# A nanobody against a Halopseudomonas DUF7693 protein

The target was a DUF7693 domain-containing protein from Halopseudomonas.

Target sequence: MASARDVYQRLKDASLGVVVAHLHDHQRWRDVHSGLVAVEIDGWIVTLNKEAGALDYCAGCLLPDGQQLDSRAWAGRGTDPLELLSVWERARLEQTLAQL

Starting nanobody, numbered sequentially along the chain: EVQLQASGGGLVQAGGSLRLSCAASRSIDSFLLMGWYRQAPGKQRELVASIQRSGRTSYPDSVKGRFAISRDNAENTVYLQMNSLKPEDTAVYYCNTRDRDFAAFWGQGTQVTVSS

A model of the two together, with the target as the first chain:
Amino acid sequence: MASARDVYQRLKDASLGVVVAHLHDHQRWRDVHSGLVAVEIDGWIVTLNKEAGALDYCAGCLLPDGQQLDSRAWAGRGTDPLELLSVWERARLEQTLAQL
Amino acid sequence: EVQLQASGGGLVQAGGSLRLSCAASRSIDSFLLMGWYRQAPGKQRELVASIQRSGRTSYPDSVKGRFAISRDNAENTVYLQMNSLKPEDTAVYYCNTRDRDFAAFWGQGTQVTVSS
């Protein structure tokens, strides 16, 4: 069963260069100030929210098989995939996203 | 609002081929995921093909190697090429789209009947 931990793993792998991440928007990551941005990582479409130019929270994802996980599964009662990242992993993720 | 129109269904003999079309009322370039589903009487609707905006595709084992999904952004249309059809592929086929906010839009179905 897919979970927040699976999303965290994809984000971590992308930050370490193990898998290639692709941006699904016309604008580059760094040019988006606020709003939802979709990033494809190894066939998972991960939707991340930016606020005031910074990575805010993970809104959820669409799996390759069409299944959906959204933030309601972890908001307030669980763990946001971004919260599972260490400070170093999160910094590397933001650096990786900025190249997109 | 997005309107989706699936077409191309029909009656075909086992081993035959059909190509389904799903025409969208607006640009499909903005959708993150488009898919084809099917539902036979008395069964749950199941995904048979999906295509991401990037072009990445996914198929369940039951149709892998026989079905191919593709998209034509200029025509705002998604296709499902179905080859080596079997009687168990008989179903109503639906297309849908998904966006970053997870909203889903469904088309009306098109009947595919595979005779032995």
């Amino acid at each position: 069963m897919a979970s927040a931990r699976d999303v965290y793993q994809r984000l971590k792998d992308a930050s370490l260069g193990v898998v290639v991440a692709h941006l699904h928007d016309h604008q580059r990551w760094r040019d988006v100030h606020s709003g939802l941005v979709a990033v494809e990582i190894d066939g998972w479409i991960v939707t991340l929210n930016k606020e005031a130019g910074a990575l805010d929270y993970c809104a959820g994802c669409l799996l390759p098989d069409g299944q959906q996980l959204d933030s309601r599964a972890w908001a307030g009662r669980g763990t946001d995939p971004l919260e599972l990242l260490s400070v170093w992993e999160r910094a590397r993720l933001e650096q990786t996203l900025a190249q997109l | 609002e997005v309107q989706l129109q699936a077409s191309g269904g029909g009656l075909v003999q086992a081993g035959g081929s059909l190509r389904l079309s799903c025409a969208a009322s607006r640009s499909i370039d903005s959708f993150l995921l488009m898919g084809w589903y099917r539902q036979a009487p008395g069964k749950q609707r199941e995904l048979v093909a999906s295509i991401q905006r990037s072009g990445r595709t996914s198929y369940p084992d039951s149709v892998k190697g026989r079905f191919a999904i593709s998209r034509d952004n200029a025509e705002n249309t998604v296709y499902l090429q179905m080859n080596s059809l079997k009687p168990e592929d008989t179903a109503v086929y639906y297309c849908n789209t998904r966006d970053r906010d997870f909203a889903a839009f469904w088309g009306q179905g098109t009947q595919v009947t595979v005779s032995s």

Every structure and every effect on binding described here was a computed prediction, not a measurement.

## The binder loops along the target's strands

The first variant was L32F/Q52I. In the binder's CDR1, L32 rested against target H24, A38 and I45, while Q52 in CDR2 touched target G43 and I45 and hydrogen-bonded to the G43 backbone. With both mutations, the binder was predicted to bind worse than the starting design, which remained the running best. No reliable pose emerged. Added bulk or the lost hydrogen bond could have been responsible.

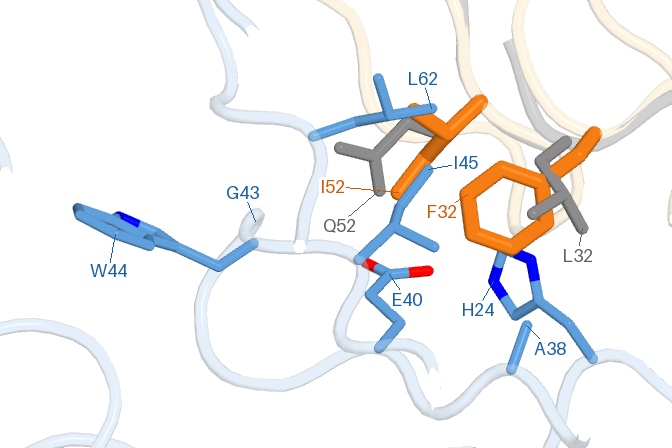
L32F/Q52I superimposed on the earlier design near target H24, A38, G43 and I45, with old side chains gray, new ones orange and target residues blue. These views use one predicted model apiece and draw its polar contacts as dashes; the discussion ignores those that don't recur across predictions.

D29G/F102G removed two side chains. Binder D29 in CDR1 had no steady partner, whereas F102 in CDR3 lay across target A59, G60, C61, L62, Q68 and D70. The modelled interaction lost strength against the running best. The binder could not be placed confidently, plausibly because glycine left the ring's broad footprint bare.

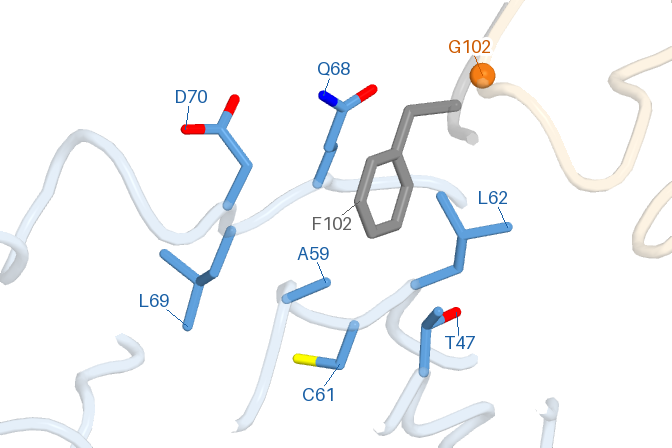
F102G superimposed on the earlier design near target A59, C61, L62 and Q68.

L32N/D99M altered the leucine lying on target H24, A38 and I45, along with a CDR3 aspartate that only grazed target L62. Introducing the pair lowered predicted binding. There was no dependable pose to inspect, though a polar asparagine may have suited the largely nonpolar patch poorly.

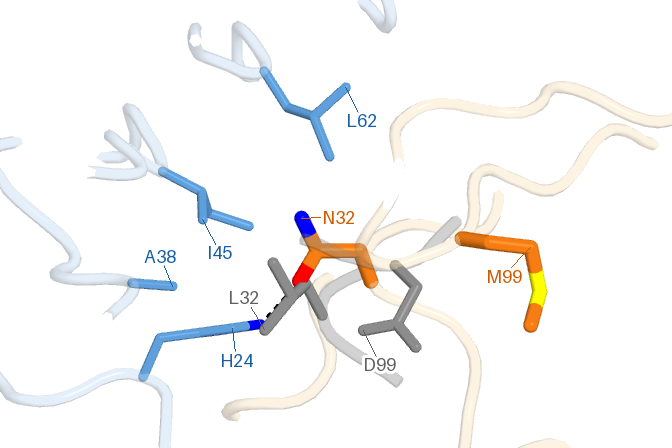
L32N/D99M beside target H24, A38, I45 and L62.

S54H/F102Y replaced a CDR2 serine that hydrogen-bonded to target E40 and added a hydroxyl to the ring covering target A59 through L62. Its computed effect was to reduce binding. The pose became uncertain, and the conservative ring change could not be judged apart from the histidine.

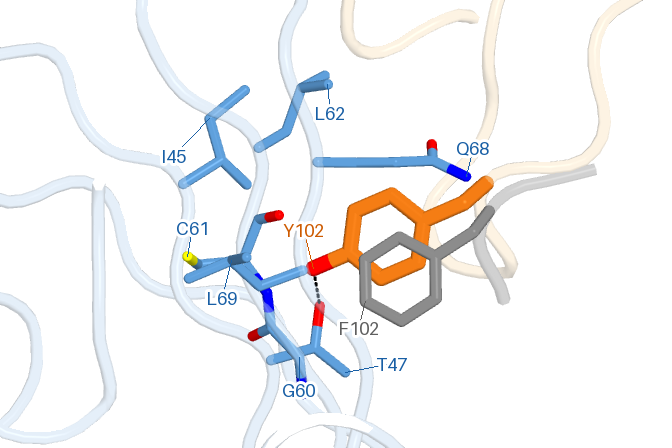
F102Y beside target T47, G60, C61, L62 and Q68.

R53D/R98Q exchanged two binder arginines. R53 hydrogen-bonded to the backbone of target H24, while R98 lay against target L62 and hydrogen-bonded to Q68 and the G66 backbone. In silico, affinity declined relative to the running best. No convincing complex formed. Shorter side chains may have missed these partners, and losing positive charge may have hurt on an acidic surface.

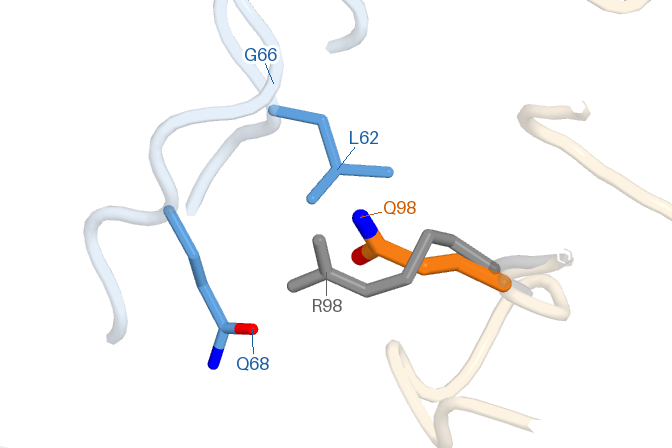
R98Q superimposed on the earlier design near target L62, G66 and Q68.

F102V changed only the ring spanning target A59 through L62, Q68 and D70. Against the running best, the prediction came out worse. No pose was trustworthy, and this single mutation suggested that a small, branched hydrophobe could not stand in for the broad ring.

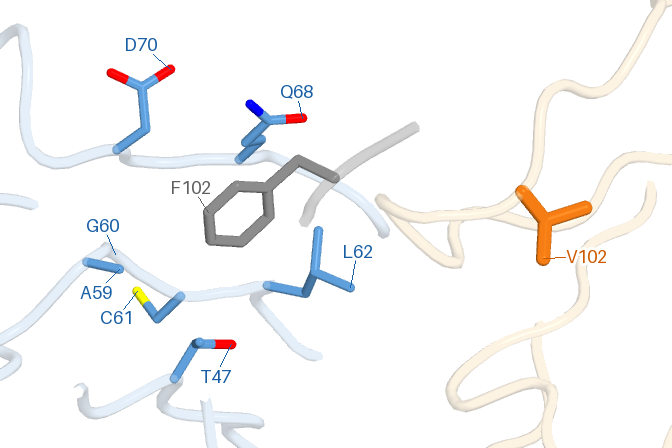
F102V superimposed on the earlier design near target A59, G60, C61 and L62.

L33E/F102S replaced the same ring and a CDR1 leucine that lightly brushed target I45, L62 and G66. With these mutations, the binder was expected to bind less well. Its placement was unresolved. Both changes put polar groups near hydrophobic target side chains, so either could have contributed.

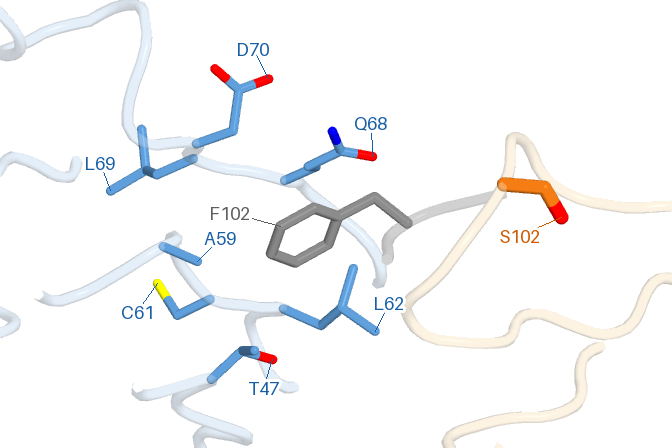
F102S superimposed on the earlier design near target A59, C61, L62 and Q68.

S58G/F102L removed a CDR2 serine resting on target P64 and put leucine in place of the ring over target A59 through L62. The predicted interaction was weaker than that of the running best. Again no firm pose appeared. Leucine may have lacked the necessary flat shape, although the glycine clouded that reading.

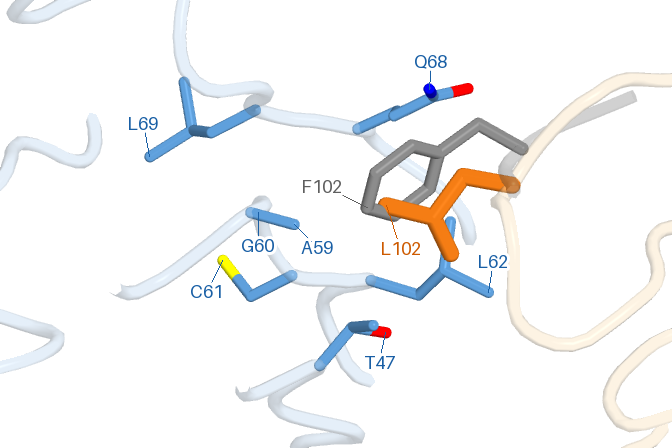
F102L beside target A59, G60, C61, L62 and Q68.

## CDR2 beside target E40 and G43

Q52T/S54T replaced the glutamine lying on target G43 and I45 and the serine bonded to target E40. Introducing these mutations raised predicted binding, and the variant became the running best.

The binder shifted. Its T52 only skimmed target H24, I45 and L62, and T54 settled against H24. New hydrogen bonds joined binder D29 to target H26, binder R56 to the target G43 backbone, and binder S58 to the target D65 backbone, while binder L32 loosened its packing. The compact threonines perhaps let the loop seat differently, but neither could be credited alone.

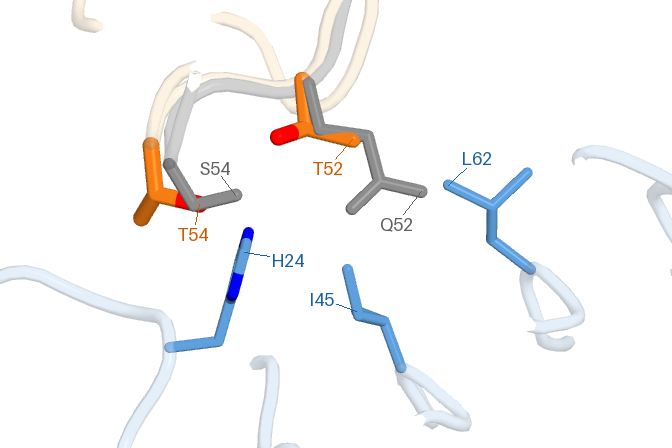
Q52T/S54T near target H24, I45 and L62, with the two designs superimposed.

## CDR1 and CDR3 around target D25, L36 and L62

D29S/R100L was built on the threonine pair. Binder D29 was bonded to target H26. R100 in CDR3 formed a salt bridge with target D25, lay on target L36 and T47, and hydrogen-bonded to T47 through its own backbone. The modelled effect was to reduce binding.

Binder S29 found no steady partner. L100 kept the backbone bond and the contact with target L36, but could offer nothing polar to D25, which paired with binder R53 instead. Binder R98 also came close to the like-charged target R72. Lost polar contacts and this repulsion were both plausible costs.

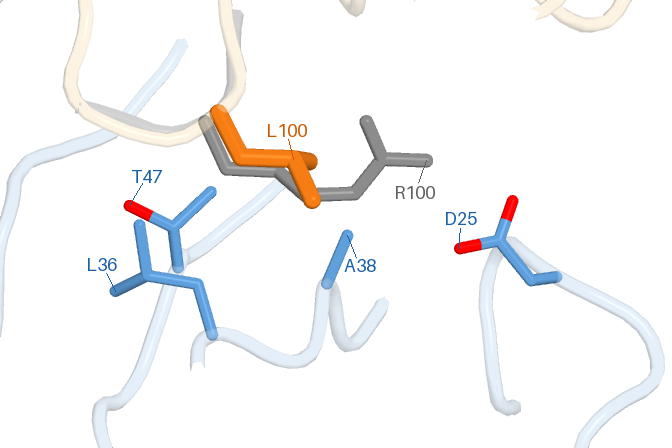
R100L beside target D25, L36, A38 and T47.

D101I changed a CDR3 aspartate that made only glancing contact with target L36 and A59. In silico, affinity fell far below that of the running best, and no credible pose remained. Such light contacts did not explain the loss, so the aspartate may have helped shape its own loop.

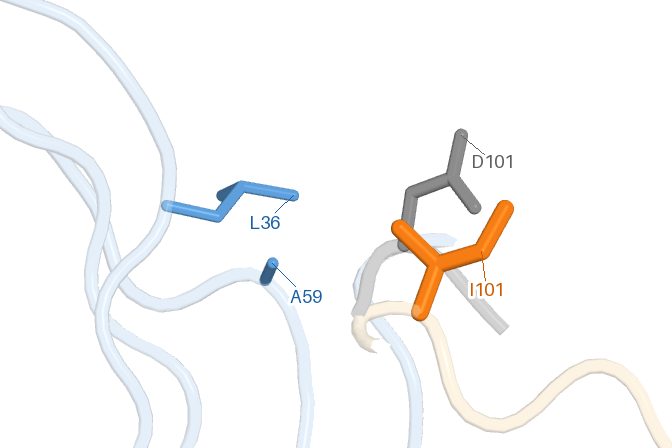
D101I beside target L36 and A59.

T54A/F102A trimmed the threonine on target H24 and the ring that now covered target G60, C61, Q68 and D70. The computed comparison with the running best was far worse. The binder had no well-defined position, consistent with two packing surfaces being removed at once.

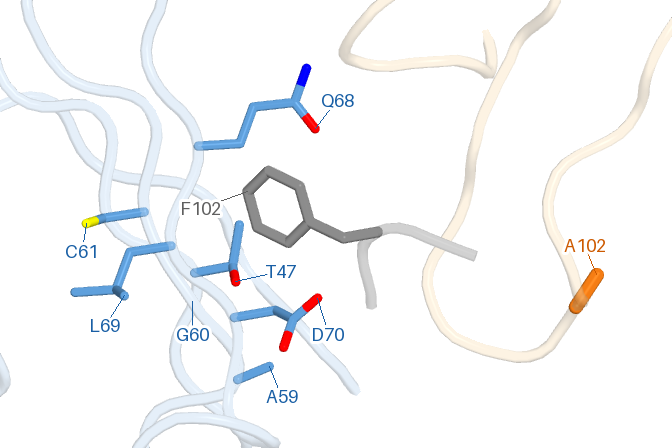
F102A superimposed on the earlier design near target G60, C61, Q68 and D70.

F102P altered only that ring over target G60, C61, Q68 and D70. With proline there, the binder was predicted to bind far worse. No reliable complex emerged. Proline probably covered too little surface and may also have distorted the backbone.

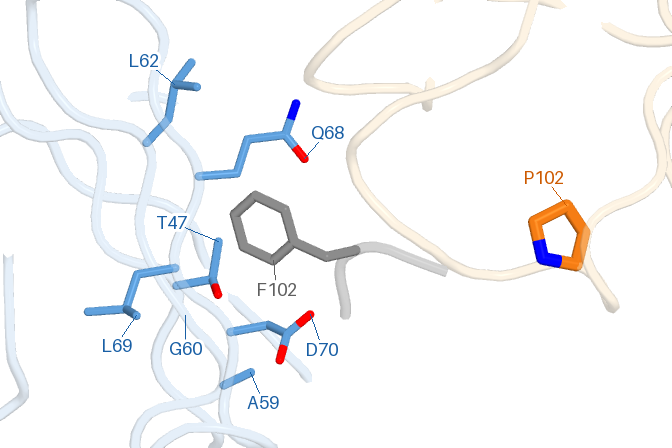
F102P superimposed on the earlier design near target G60, Q68 and D70.

L32F/L33Y enlarged two CDR1 leucines. Binder L32 now only brushed target H24, A38, I45 and T47, while L33 pressed on target L62 and Q68. The modelled interaction lost a great deal of strength. The pose was indeterminate, perhaps because two adjacent rings crowded the interface.

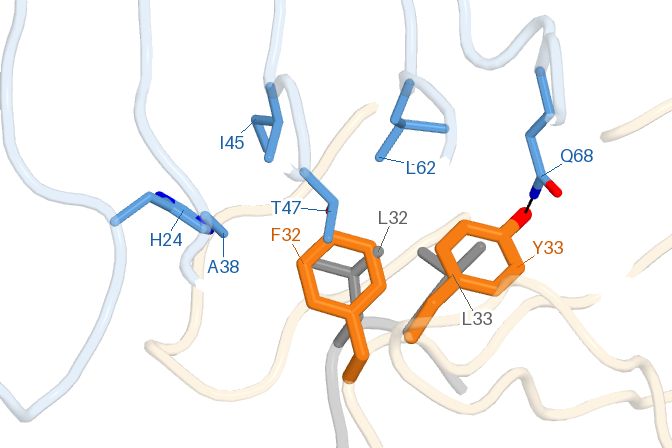
L32F/L33Y beside target H24, A38, I45, L62 and Q68.

R100Y replaced the arginine that paired with target D25 and lay along L36 and T47. Introducing it left predicted binding about the same, and the running best was retained.

Binder Y100 hydrogen-bonded to target D25, packed on D25, L36, A38 and T47, and preserved the backbone bond. Binder F102 gained contact with target T47, while binder D29 and R53 lost their hydrogen bonds. A positive charge thus seemed dispensable here when a large side chain could still donate a hydrogen bond to the aspartate.

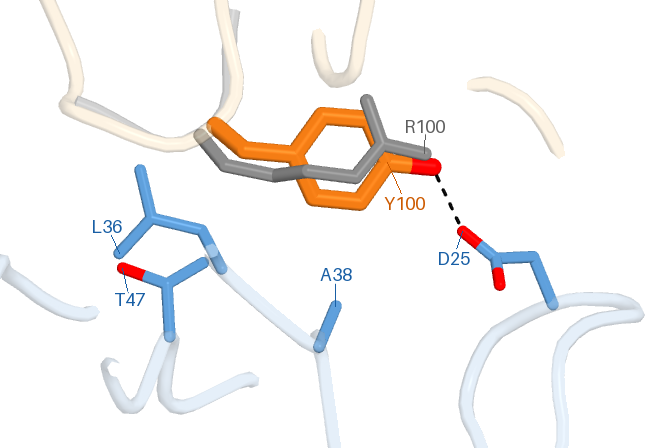
R100Y beside target D25, L36, A38 and T47.

## CDR2 along the target's loops

R56Y/S58Y changed two CDR2 residues. Binder R56 touched target I45 and hydrogen-bonded to the G43 backbone, while S58 was bonded to the backbone of target D65. The predicted effect was a large improvement, making this the running best.

The pose shifted again. Binder Y56 lay against target D42, G43 and P64, and Y58 against P64 and D65. Binder L32 regained target H24 and I45, and framework L47 met target D65. The hydrogen bonds from binder D29 and R53 were lost, as was the packing of T54 on target H24. Aromatic rings fit well against proline and exposed glycine backbone, which likely outweighed those losses, although the two tyrosines were never tested separately.

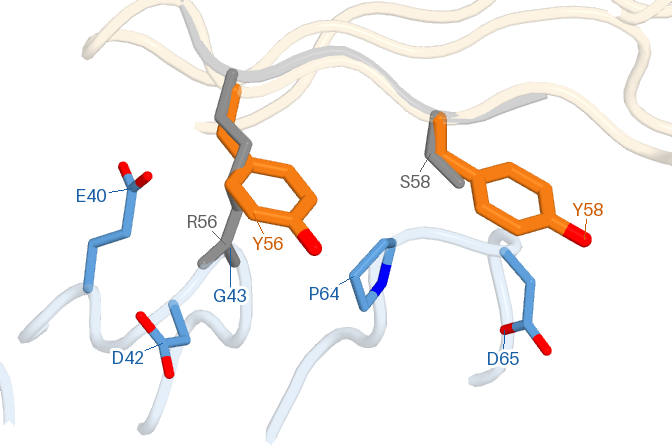
R56Y/S58Y near target D42, G43, P64 and D65, with the two designs superimposed.

R53P, added to the threonines and tyrosines, replaced an arginine that both touched and hydrogen-bonded to target H24. In silico, affinity improved, and this variant became the running best. Binder P53 kept the packing without the hydrogen bond. Its neighbor T54 gained a backbone hydrogen bond to target E40, and binder L33 gained contact with target L62. Proline may have held CDR2 in a shape suited to the site.

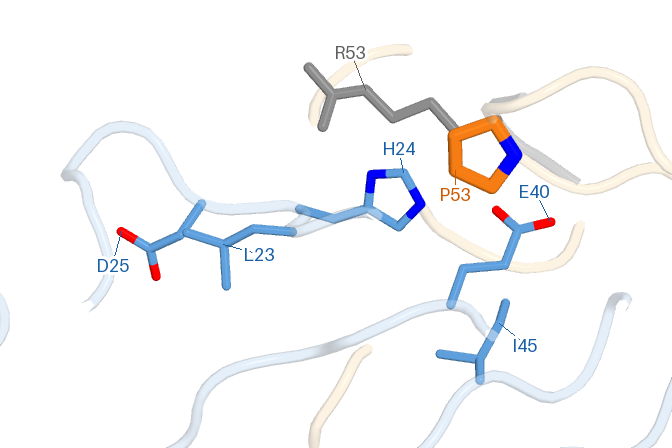
R53P beside target H24, D25 and E40.

## Binder position 33 and target L62

L33G/D101L removed the leucine on target L62 and replaced the aspartate that grazed target L36. The prediction was worse than for the running best. Binder L101 did pack on target L36, but G33 only skimmed target I45. Binder R100 lost a hydrogen bond to the target H24 backbone, and F102 exchanged target A59 for I45. The new hydrophobic contact apparently did not offset the missing leucine or a disturbed CDR3.

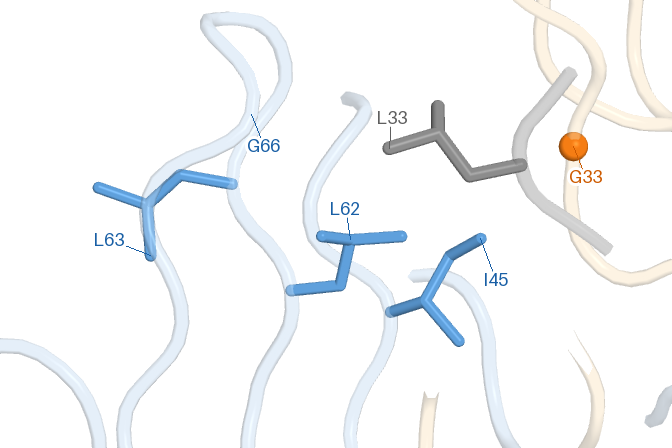
L33G beside target I45, L62 and G66.

L33D/S50G replaced that same leucine on target L62 and a CDR2 serine hydrogen-bonded to the target P64 backbone. With both mutations, the binder was expected to bind far worse. No confident placement was found. A carboxylate against a hydrophobic side chain and the missing hydroxyl were both likely liabilities.

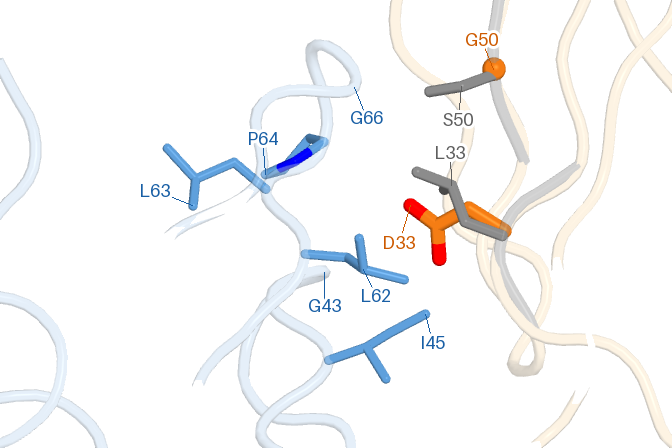
L33D/S50G superimposed on the earlier design near target I45, L62 and P64.

## The whole interface

The best design overall carried Q52T/R53P/S54T/R56Y/S58Y, all in CDR2. It had a confidently modelled interface and was predicted to bind far better than the starting nanobody.

Final sequence: EVQLQASGGGLVQAGGSLRLSCAASRSIDSFLLMGWYRQAPGKQRELVASITPTGYTYYPDSVKGRFAISRDNAENTVYLQMNSLKPEDTAVYYCNTRDRDFAAFWGQGTQVTVSS

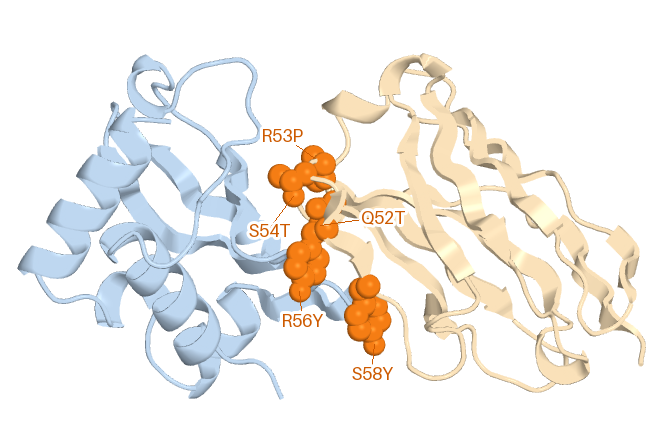
The final complex, with the target pale blue, the binder pale orange and side chains that differ from the start shown as orange spheres.

The predictions favored a compact CDR2 tip followed by aromatic side chains. Binder T52 and T54 supplied hydrogen bonds to target E40, and P53 rested on target H24. Binder Y56 and Y58 covered the target's loops at G43 and P64, supported by the S50 hydrogen bond to the P64 backbone and by L47 on target D65.

Over the target's strands, the predictions favored medium-sized hydrophobes, with binder L32 on target A38 and I45 and binder L33 on target L62. In CDR3 they favored F102 across target A59 through L62, R98 reaching target Q68, and a large hydrogen-bond donor at 100, arginine or tyrosine, facing target D25.

The clearest changes to avoid were replacing F102, for which valine and proline each lowered predicted binding alone, and putting isoleucine in place of D101. Aromatic, polar or glycine replacements among the CDR1 leucines also appeared unfavorable, though that evidence came only from paired mutations.